# Which replacements suit an antibody against the FtsQ POTRA domain?

The target is the POTRA domain of the cell division protein FtsQ from Thioalkalivibrio sp. Its binding site centres on a β-strand, flanked by a helix and several loops.

Target sequence: LPIGSIQITGEPRHADTDAILERVRAHAPGFVGTDLEVLREELQAMPWVDAVQLRRRWPDTLEVHVTEP

Starting antibody Fv: VH: QVQLVQSGPEVKKPGASVKVSCKASGYTFTNRYYSWVRQAPGQGLEWLGWIRPYDGETNYAQKFQGRVTMTTDTSTSTASMELRSLRSDDTAVYYCARDNDIIIDLLTDKYTFIYPPWGQGTLVTVSS VL: DIQMTQSPVSLSASVGDRVTITCRASQSIGRGLNWYQQKPGRAPKLLIYYGSMPETGGPSRFSGRGSETEFSLTISSLQPEDFATYYCQQLYDERFTFGQGTKLEIK

This is the structural model for those sequences.
């Protein structure tokens, strides 16, 4: 199913949420399993990002959980 | 874990103004939106507006346009709401609330805000 | 402003009952709707956001559904702590209006 919305969680204090949105949007709507891993790696490389977890939430929301150092 | 602590109760006369403050004990005061919501005795919740501390942008409910001013002070991590020309039906508990997460609709680019942390409320009583 | 209409205004129910509260918007709001629980003297507590998403750590017996103009909150098996007032709030148009509330009382 195509992704229709994005939720950013983890209450990031420093990470640039607009930049996260921009990167997610660049991969939408063609998310497949390997595309999600590429996106996760791109996001983990961003400043102030220690870890990223991506989770699909029914019906069409992608949760982007950010853990900062 | 953001905590929102509001100023104490106020008693005012009709025609006066009141300013309620909301101090955030949190890391990223400027990165979040703050809403103000009130509740008259025995009544429901009523949204007054929001302010974005980053640039000071505000959005006020139509009912309160011209009577409400919302401000922030980044040095003290405080959001404030001033309501002018008070009437007896402005008697209410006033709450501040901070957004926690956002959801972005990819079709419309609209943001939906999630407000889990609320202040404890400030009773404002307007009586002659 | 977008008008939000809740029904019923009040409801009596027993522990263990299934209860559904509805919220209707005066125009389409997509899925931009939150549900709150409020007990007397307390600030509202978020239960459901974006129409159907449960707040982290909230009880699984609460569920939301709906989109556009019609939304519902269902409590699958009422517990004693669920007797409260429930509000919907639209967040679609940046002018975040609330429904009038539904008071849920013990029968």
């Amino acid at each position: 199913l195509p992704i229709g919305s994005i939720q950013i969680t983890g209450e990031p204090r420093h990470a640039d949420t607009d930049a996260i949105l921009e990167r997610v949007r660049a991969h939408a709507p063609g998310f497949v399993g390997t595309d999600l891993e590429v996106l996760r790696e791109e996001l983990q490389a961003m400043p102030w990002v220690d870890a990223v977890q991506l989770r699909r939430r029914w019906p069409d929301t992608l949760e982007v959980h950010v853990t900062e150092p | 874990q953001v905590q929102l602590v509001q100023s104490g109760p106020e008693v005012k006369k009709p025609g006066a103004s009141v300013k309620v403050s909301c101090k955030a004990s949190g890391y990223t005061f400027t990165n979040r939106y703050y809403s103000w919501v009130r509740q008259a005795p025995g009544q429901g919740l009523e949204w007054l507006g929001w302010i974005r501390p980053y640039d000071g942008e505000t959005n006020y409910a139509q009912k309160f346009q011209g009577r409400v001013t919302m401000t922030t002070d980044t040095s003290t991590s405080t959001a404030s709401m001033e309501l002018r020309s008070l009437r007896s039906d402005d008697t209410a508990v006033y709450y501040c609330a901070r957004d926690n997460d956002i959801i972005i609709d990819l079709l419309t680019d609209k943001y939906t805000f999630i407000y889990p942390p609320w202040g404890q409320g400030t009773l404002v009583t307007v009586s002659s | 402003d977008i008008q939000m209409t809740q029904s019923p205004v009040s409801l009596s129910a027993s522990v263990g009952d299934r209860v559904t509260i509805t919220c209707r918007a005066s125009q389409s709001i997509g899925r931009g709707l939150n549900w709150y629980q409020q007990k007397p003297g307390r600030a509202p507590k978020l239960l459901i956001y974006y129409g159907s998403m449960p707040e982290t750590g909230g009880p699984s017996r609460f569920s939301g559904r709906g989109s556009e103009t019609e939304f519902s909150l269902t409590i699958s098996s009422l517990q004693p702590e669920d007797f409260a007032t429930y509000y919907c709030q639209q967040l679609y148009d940046e002018r975040f209006t609330f429904g009038q509330g539904t008071k849920l009382e013990i029968k």

Residues are numbered sequentially along each chain, with VH and VL marking the antibody's heavy and light variable domains. All structures and outcomes here are computed, and none has been confirmed by experiment.

In the starting design, CDR-H3 runs alongside the target strand, where VH Ile102, Ile104 and Leu106 form backbone hydrogen bonds with target Ile8, Ile6 and Gly4, respectively. CDR-H1 rests against target Arg13, while VL Tyr49, Tyr50 and Met53 cover target Ser5, Gln7, Arg57 and Thr61. Salt bridges join VH Asp109 to target Arg25 and VL Arg31 to target Asp60.

## 1. VH F29N/N100R

How does VH F29N/N100R compare with the starting design?

Prediction: It probably outperforms it, and becomes the best design so far. In CDR-H1, VH Phe29 has no stable target contact, whereas Asn29 hydrogen-bonds to the backbone of target Pro12 and lies against Arg13, which VH Thr28 releases. In CDR-H3, Arg100 settles against target Glu11, which Asn100 only grazes. Both the amide and the positive charge plausibly suit this polar loop, but their contributions cannot be separated.

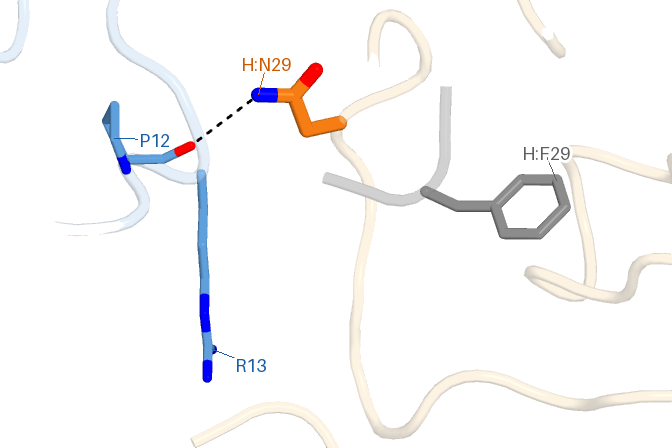
VH F29N beside target Pro12 and Arg13 (blue), with the old side chain (gray) overlaid on the pose of the new one (orange). Each close-up shows one of several predicted models, with close polar atoms joined by dashes; only those that persist from model to model count as bonds in the text.

## 2. VH I102L

Does binding rise after VH I102L?

Prediction: No, it stays about level, and Ile102 is kept. In the best design so far, this CDR-H3 residue only brushes target Ile6, Gln7 and Ile8. Leucine makes the backbone hydrogen bond with Ile8 that isoleucine makes in the starting design, so that bond seems available to either side chain.

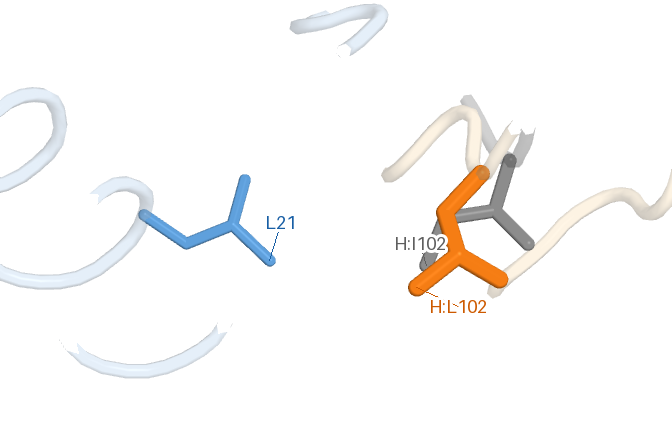
VH I102L, shown with target Leu21.

## 3. VH L106I/Y111K

Is VH L106I/Y111K a gain, a loss or neutral for binding?

Prediction: A gain, and both CDR-H3 replacements are carried forward. Like leucine, VH Ile106 nestles against target Ile3, Gly4, Ile6 and Arg25 and pairs with the Gly4 backbone. Its own backbone also hydrogen-bonds to Arg25, while VH Asp101 loses contact with target Thr9. Neither tyrosine nor lysine at VH 111 holds a steady contact. Isoleucine's β-branching may favor the extended backbone, though neither replacement is tested alone.

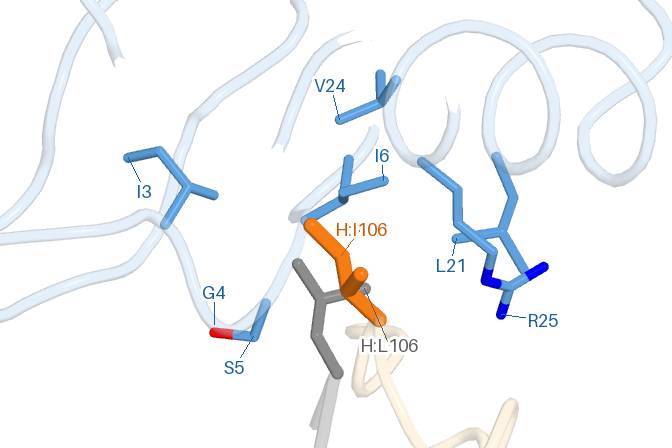
VH L106I among target Ile3, Gly4, Ile6, Val24 and Arg25.

## 4. VH D101F/D105N

In which direction, if any, does VH D101F/D105N move binding?

Prediction: Downward, so neither CDR-H3 replacement is kept. VH Phe101 leans on target Gln7 but cannot supply aspartate's side-chain hydrogen bond to it. VH Asn105, like Asp105, only skims target Gly4 and Ser5. VL Arg31 gains contact with target Pro59, but packing is lost between VH Arg100 and target Glu11 and between VL Tyr49 and Gln7. The bulky ring may disturb this polar patch, although either replacement could be responsible.

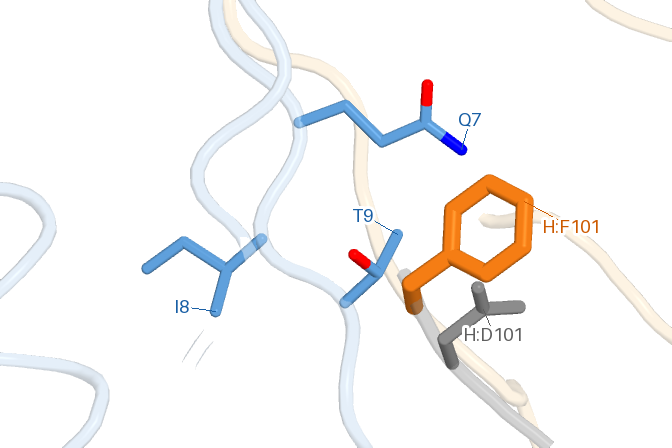
VH D101F beside target Gln7, Ile8 and Thr9.

## 5. VH R32T

Is the VH R32T variant a tighter or looser binder than the best design so far?

Prediction: Looser, and Arg32 stays. This CDR-H1 arginine lightly touches target Glu11 and Pro12, while threonine makes no lasting contact. A long, positive side chain may help by attracting Glu11 even without a salt bridge.

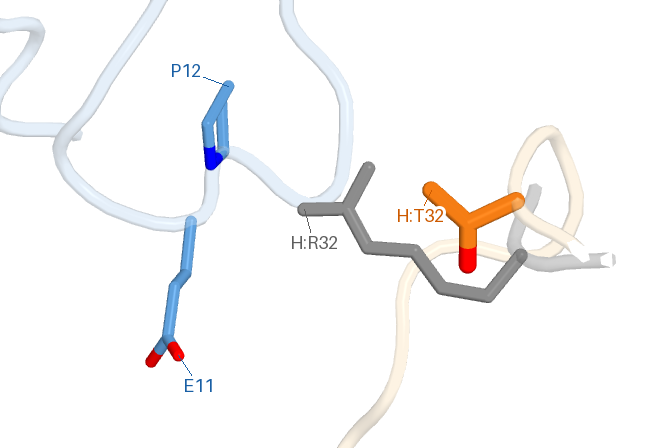
VH R32T near target Glu11 and Pro12.

## 6. VH I106Y

Does VH I106Y raise, lower or preserve binding?

Prediction: It lowers it, so Ile106 remains. Tyrosine keeps this CDR-H3 position's contacts, reaches target Ala28 and adds a hydrogen bond to the backbone of target Arg25. VH Asp101 also regains contact with target Thr9. These additions do not explain the decline; perhaps a compact aliphatic side chain fits between strand and helix more comfortably.

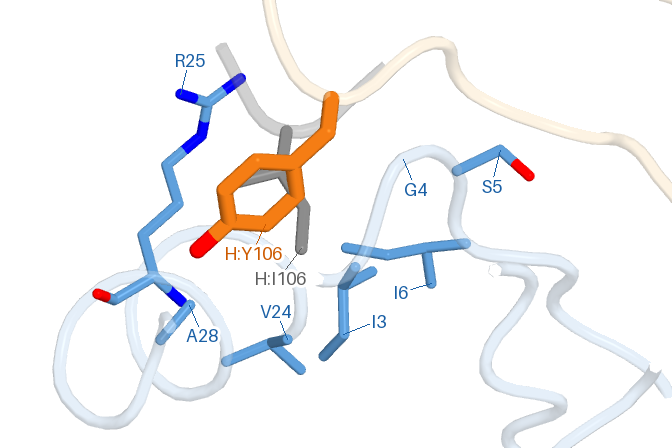
VH I106Y among target Ile3, Gly4, Ile6, Arg25 and Ala28.

## 7. VH D101T / VL R31Y

How does VH D101T / VL R31Y fare against the best design so far?

Prediction: It probably underperforms by a wide margin, and is set aside. VH Thr101 trades aspartate's hydrogen bond to target Gln7 for packing there and a bond to the Ile8 backbone. In CDR-L1, Tyr31 rests on target Pro59, giving up arginine's salt bridge with Asp60. VL Tyr49 also stops packing against Gln7. Losing the charge pair is a plausible cost, but the two replacements may share the blame.

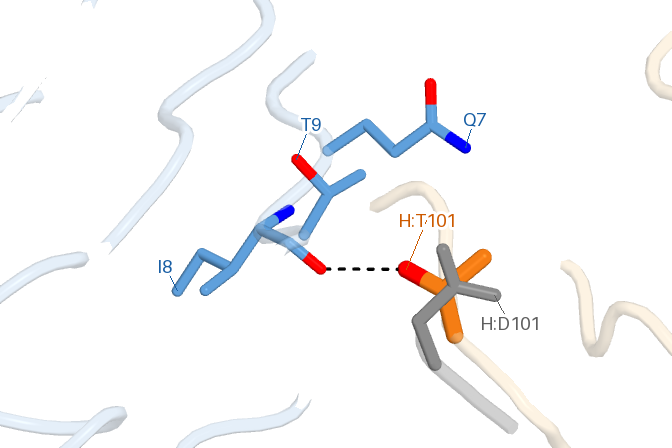
VH D101T beside target Gln7, Ile8 and Thr9.

## 8. VH K111L

Does VH K111L increase binding?

Prediction: No, binding falls, and Lys111 is retained. Neither residue at this CDR-H3 position touches the target consistently, so direct contacts offer no explanation. One possibility is that lysine is drawn toward nearby target Asp18, an attraction leucine cannot provide.

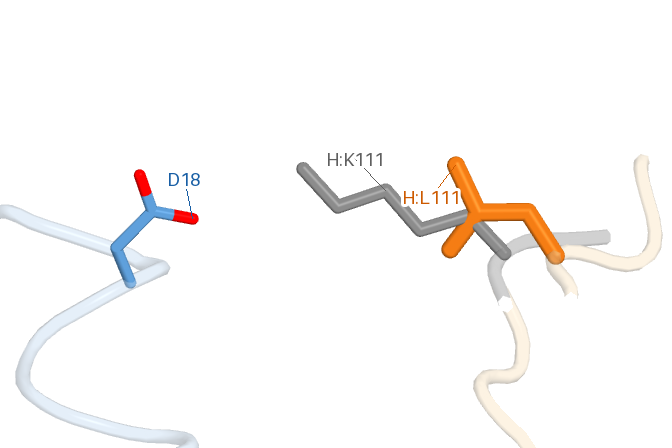
VH K111L near target Asp18.

## 9. VH Y27H/R100I

Does VH Y27H/R100I count as a gain, a loss or neutral for binding?

Prediction: A loss, and the variant is dropped. In CDR-H1, Tyr27 lies against target Arg13, whereas the smaller histidine only grazes Arg13 and Glu11. VH Ile100 still meets target Glu11 but lacks arginine's complementary charge. Either change could outweigh the contact that VH Asp101 regains with target Thr9.

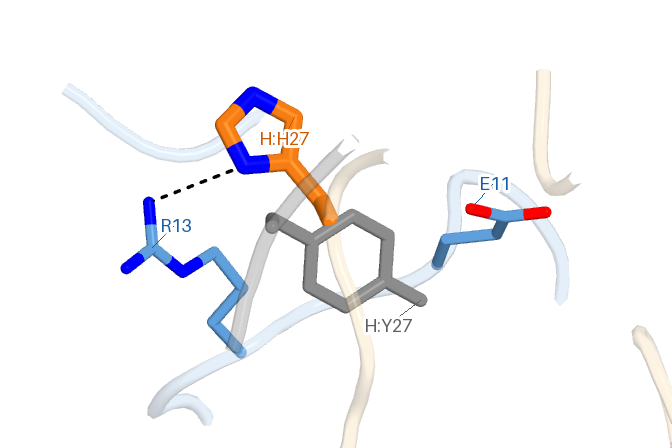
VH Y27H near target Glu11 and Arg13.

## 10. VL R31Q/Y50L

Which way, if at all, does binding shift with VL R31Q/Y50L?

Prediction: Sharply downward, so both original residues stay. Beforehand, Arg31 in CDR-L1 pairs with target Asp60, and Tyr50 in CDR-L2 covers target Ser5. The variant cannot be placed reliably on the target, leaving its contacts unknown. One or both original interactions may help anchor VL.

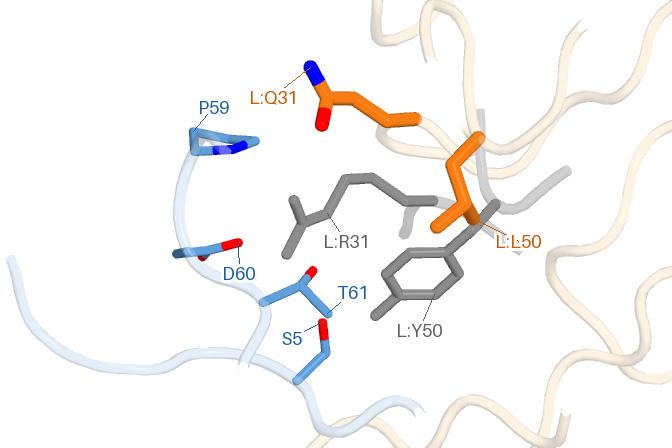
VL R31Q/Y50L with target Ser5, Pro59, Asp60 and Thr61.

## 11. VH R100N/I103V

Does VH R100N/I103V bind more tightly or more loosely than the best design so far?

Prediction: More loosely, and neither CDR-H3 replacement is adopted. Returning VH 100 to asparagine leaves only a glancing contact with target Glu11. VH Val103 sits against target Gln7 as isoleucine does, but VH Asp101 loses its hydrogen bond to Gln7. This fits a useful role for Arg100, although shortening residue 103 may also matter.

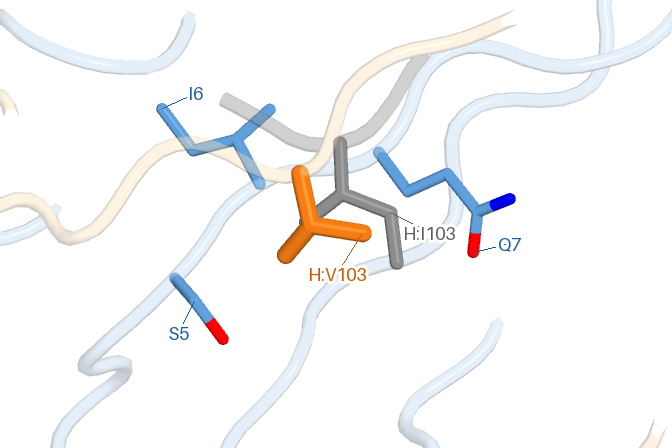
VH I103V beside target Ser5, Ile6 and Gln7.

## 12. VL M53L

Is binding raised, lowered or preserved by VL M53L?

Prediction: Roughly preserved, and the best design so far keeps Met53. Both side chains at this CDR-L2 position lie against target Arg57 and Thr61, suggesting that either hydrophobic shape serves. A new hydrogen bond from the VL Pro54 backbone to Arg57 brings no clear advantage.

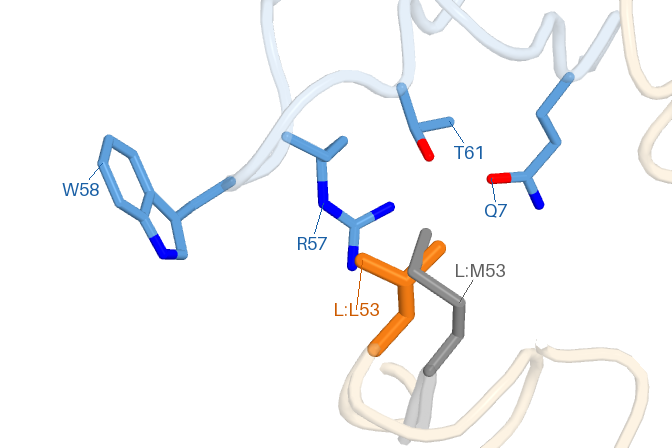
VL M53L with target Gln7, Arg57, Trp58 and Thr61.

## 13. VH D109G

How does VH D109G measure up to the best design so far?

Prediction: It probably does better, and is carried forward. The salt bridge from VH Asp109 to target Arg25 disappears, and glycine merely brushes Leu21 and Arg25. Elsewhere in CDR-H3, however, Arg98 gains a salt bridge with target Glu11, Asp101 meets target Thr9, and Ile104 packs against target Ile6. Glycine's flexible backbone may let the whole loop seat better, repaying the lost charge pair.

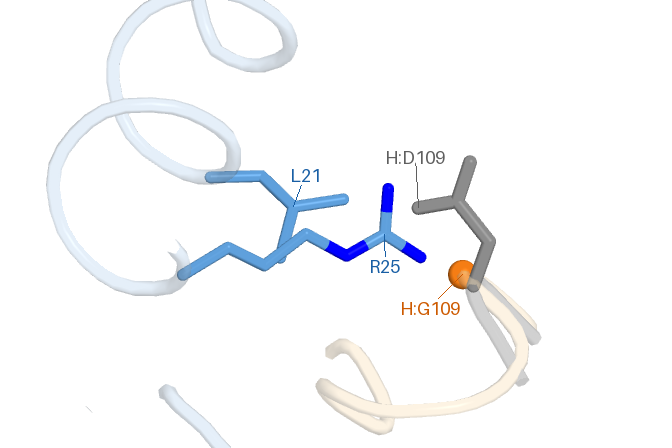
VH D109G near target Leu21 and Arg25.

## 14. VH I103T

Does binding go up with VH I103T?

Prediction: No, it falls steeply, and Ile103 stays. This CDR-H3 isoleucine presses against target Gln7, whereas threonine scarcely reaches Ser5, Ile6 and Gln7. Both are β-branched, so the likely cost is lost nonpolar bulk. Even a polar residue such as glutamine offers methylene groups for hydrophobic packing.

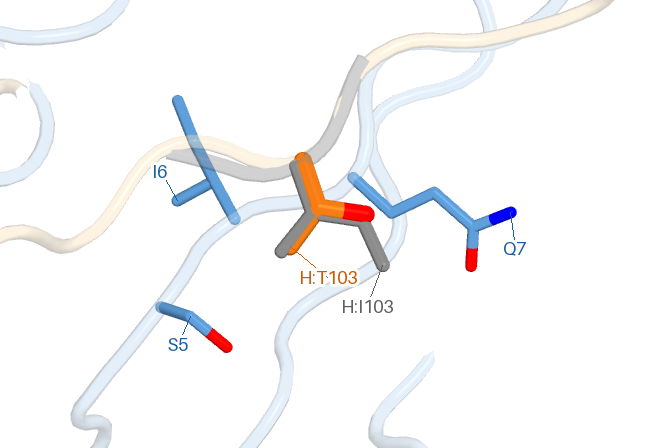
VH I103T beside target Ser5, Ile6 and Gln7.

## 15. VH D101N

For binding, is VH D101N a gain, a loss or neutral?

Prediction: A loss, so Asp101 is kept in CDR-H3. Asparagine preserves the hydrogen bond to target Gln7 but loses the packing against Thr9. Because the two side chains are similar in size, the carboxylate itself may matter, which also fits the variants carrying phenylalanine or threonine here.

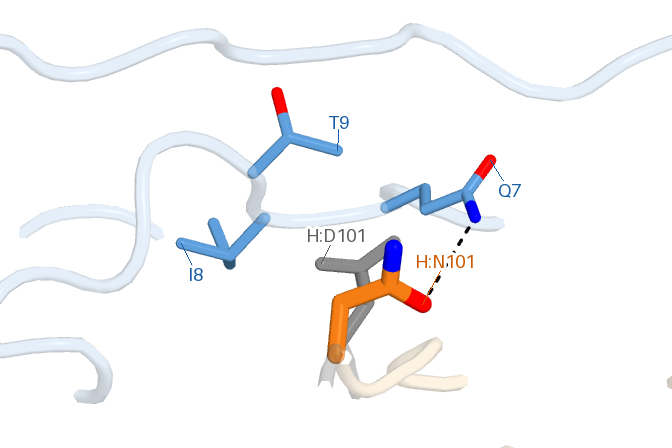
VH D101N beside target Gln7, Ile8 and Thr9.

## 16. VH D105L

What is the direction of any binding change with VH D105L?

Prediction: Strongly downward, and Asp105 remains. Either residue makes only marginal contact with target Gly4, Ser5 and Leu21. Yet VH Arg98 loses its salt bridge with target Glu11 and VH Asp101 leaves target Thr9, while VL Arg31 picks up target Pro59. The effect therefore seems indirect, with aspartate perhaps supporting the shape of CDR-H3.

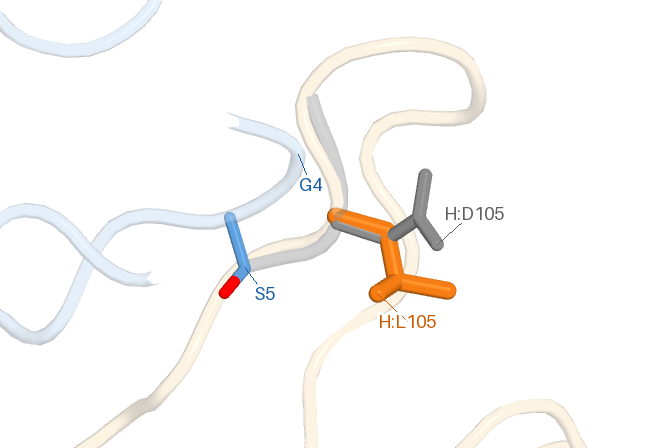
VH D105L near target Gly4 and Ser5.

## 17. VH Y27V/L107D

Is VH Y27V/L107D a tighter or looser binder than the best design so far?

Prediction: Neither; expected affinity is about equal, and the variant is not adopted. VH Val27 gives up tyrosine's hydrogen bond and packing with target Arg13. In CDR-H3, Asp107 keeps leucine's backbone hydrogen bond to target Arg25. Tyr27 may be dispensable, or a negative charge near Arg25 may offset its loss.

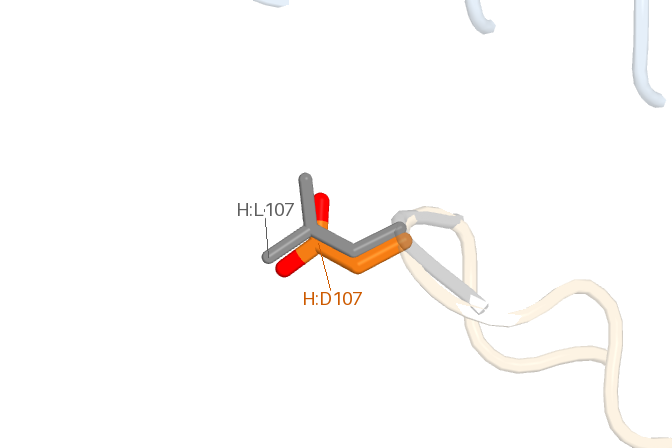
VH L107D, with no target residue close enough to be drawn.

## Which design comes out best?

The overall best is variant 13, which carries VH F29N/N100R/L106I/D109G/Y111K and an unchanged VL. It is predicted to bind far better than the starting design, and its interface is modelled with confidence.

Final sequence: VH: QVQLVQSGPEVKKPGASVKVSCKASGYTNTNRYYSWVRQAPGQGLEWLGWIRPYDGETNYAQKFQGRVTMTTDTSTSTASMELRSLRSDDTAVYYCARDRDIIIDILTGKKTFIYPPWGQGTLVTVSS VL: DIQMTQSPVSLSASVGDRVTITCRASQSIGRGLNWYQQKPGRAPKLLIYYGSMPETGGPSRFSGRGSETEFSLTISSLQPEDFATYYCQQLYDERFTFGQGTKLEIK

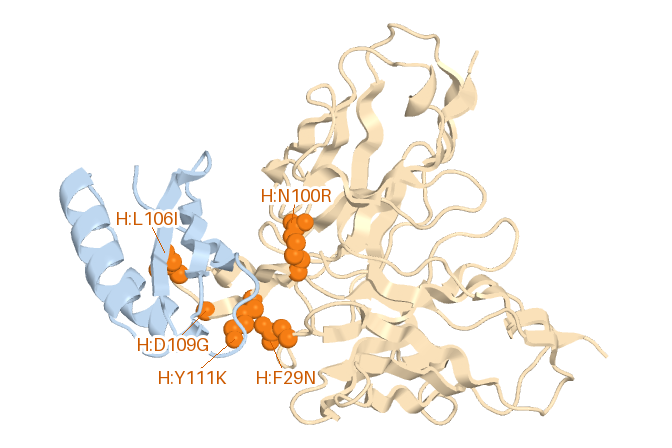
The whole final complex, with the target in pale blue, the antibody in pale orange and side chains that differ from the start as orange spheres.

## What does this target want from a binder?

The predictions favor a CDR-H3 that pairs with the target strand through the backbones of VH 102, 104 and 106, with aliphatic side chains along that stretch. Isoleucine or leucine serves at 102, while isoleucine is favored at 103, against target Gln7, and at 106, between strand and helix. VH Ile104 reaches target Leu21, and glycine at VH 109 appears to help the loop settle.

Around this core, they favor complementary charges: VH Arg98 pairs with target Glu11, VH Lys111 with target Asp18, and VL Arg31 with target Asp60. VH Asp101 and VL Tyr49 hydrogen-bond to target Gln7, VH Asn29 bonds to the target Pro12 backbone, and VL Tyr50 covers target Ser5. Methionine or leucine suits VL 53.

The predictions argue against threonine at VH 103, tyrosine at VH 106 and neutral replacements for VH Asp101, and, from combined replacements only, against removing VH Arg100 or VL Arg31. They also favor keeping VH Arg32 and Asp105, even though both hardly touch the target.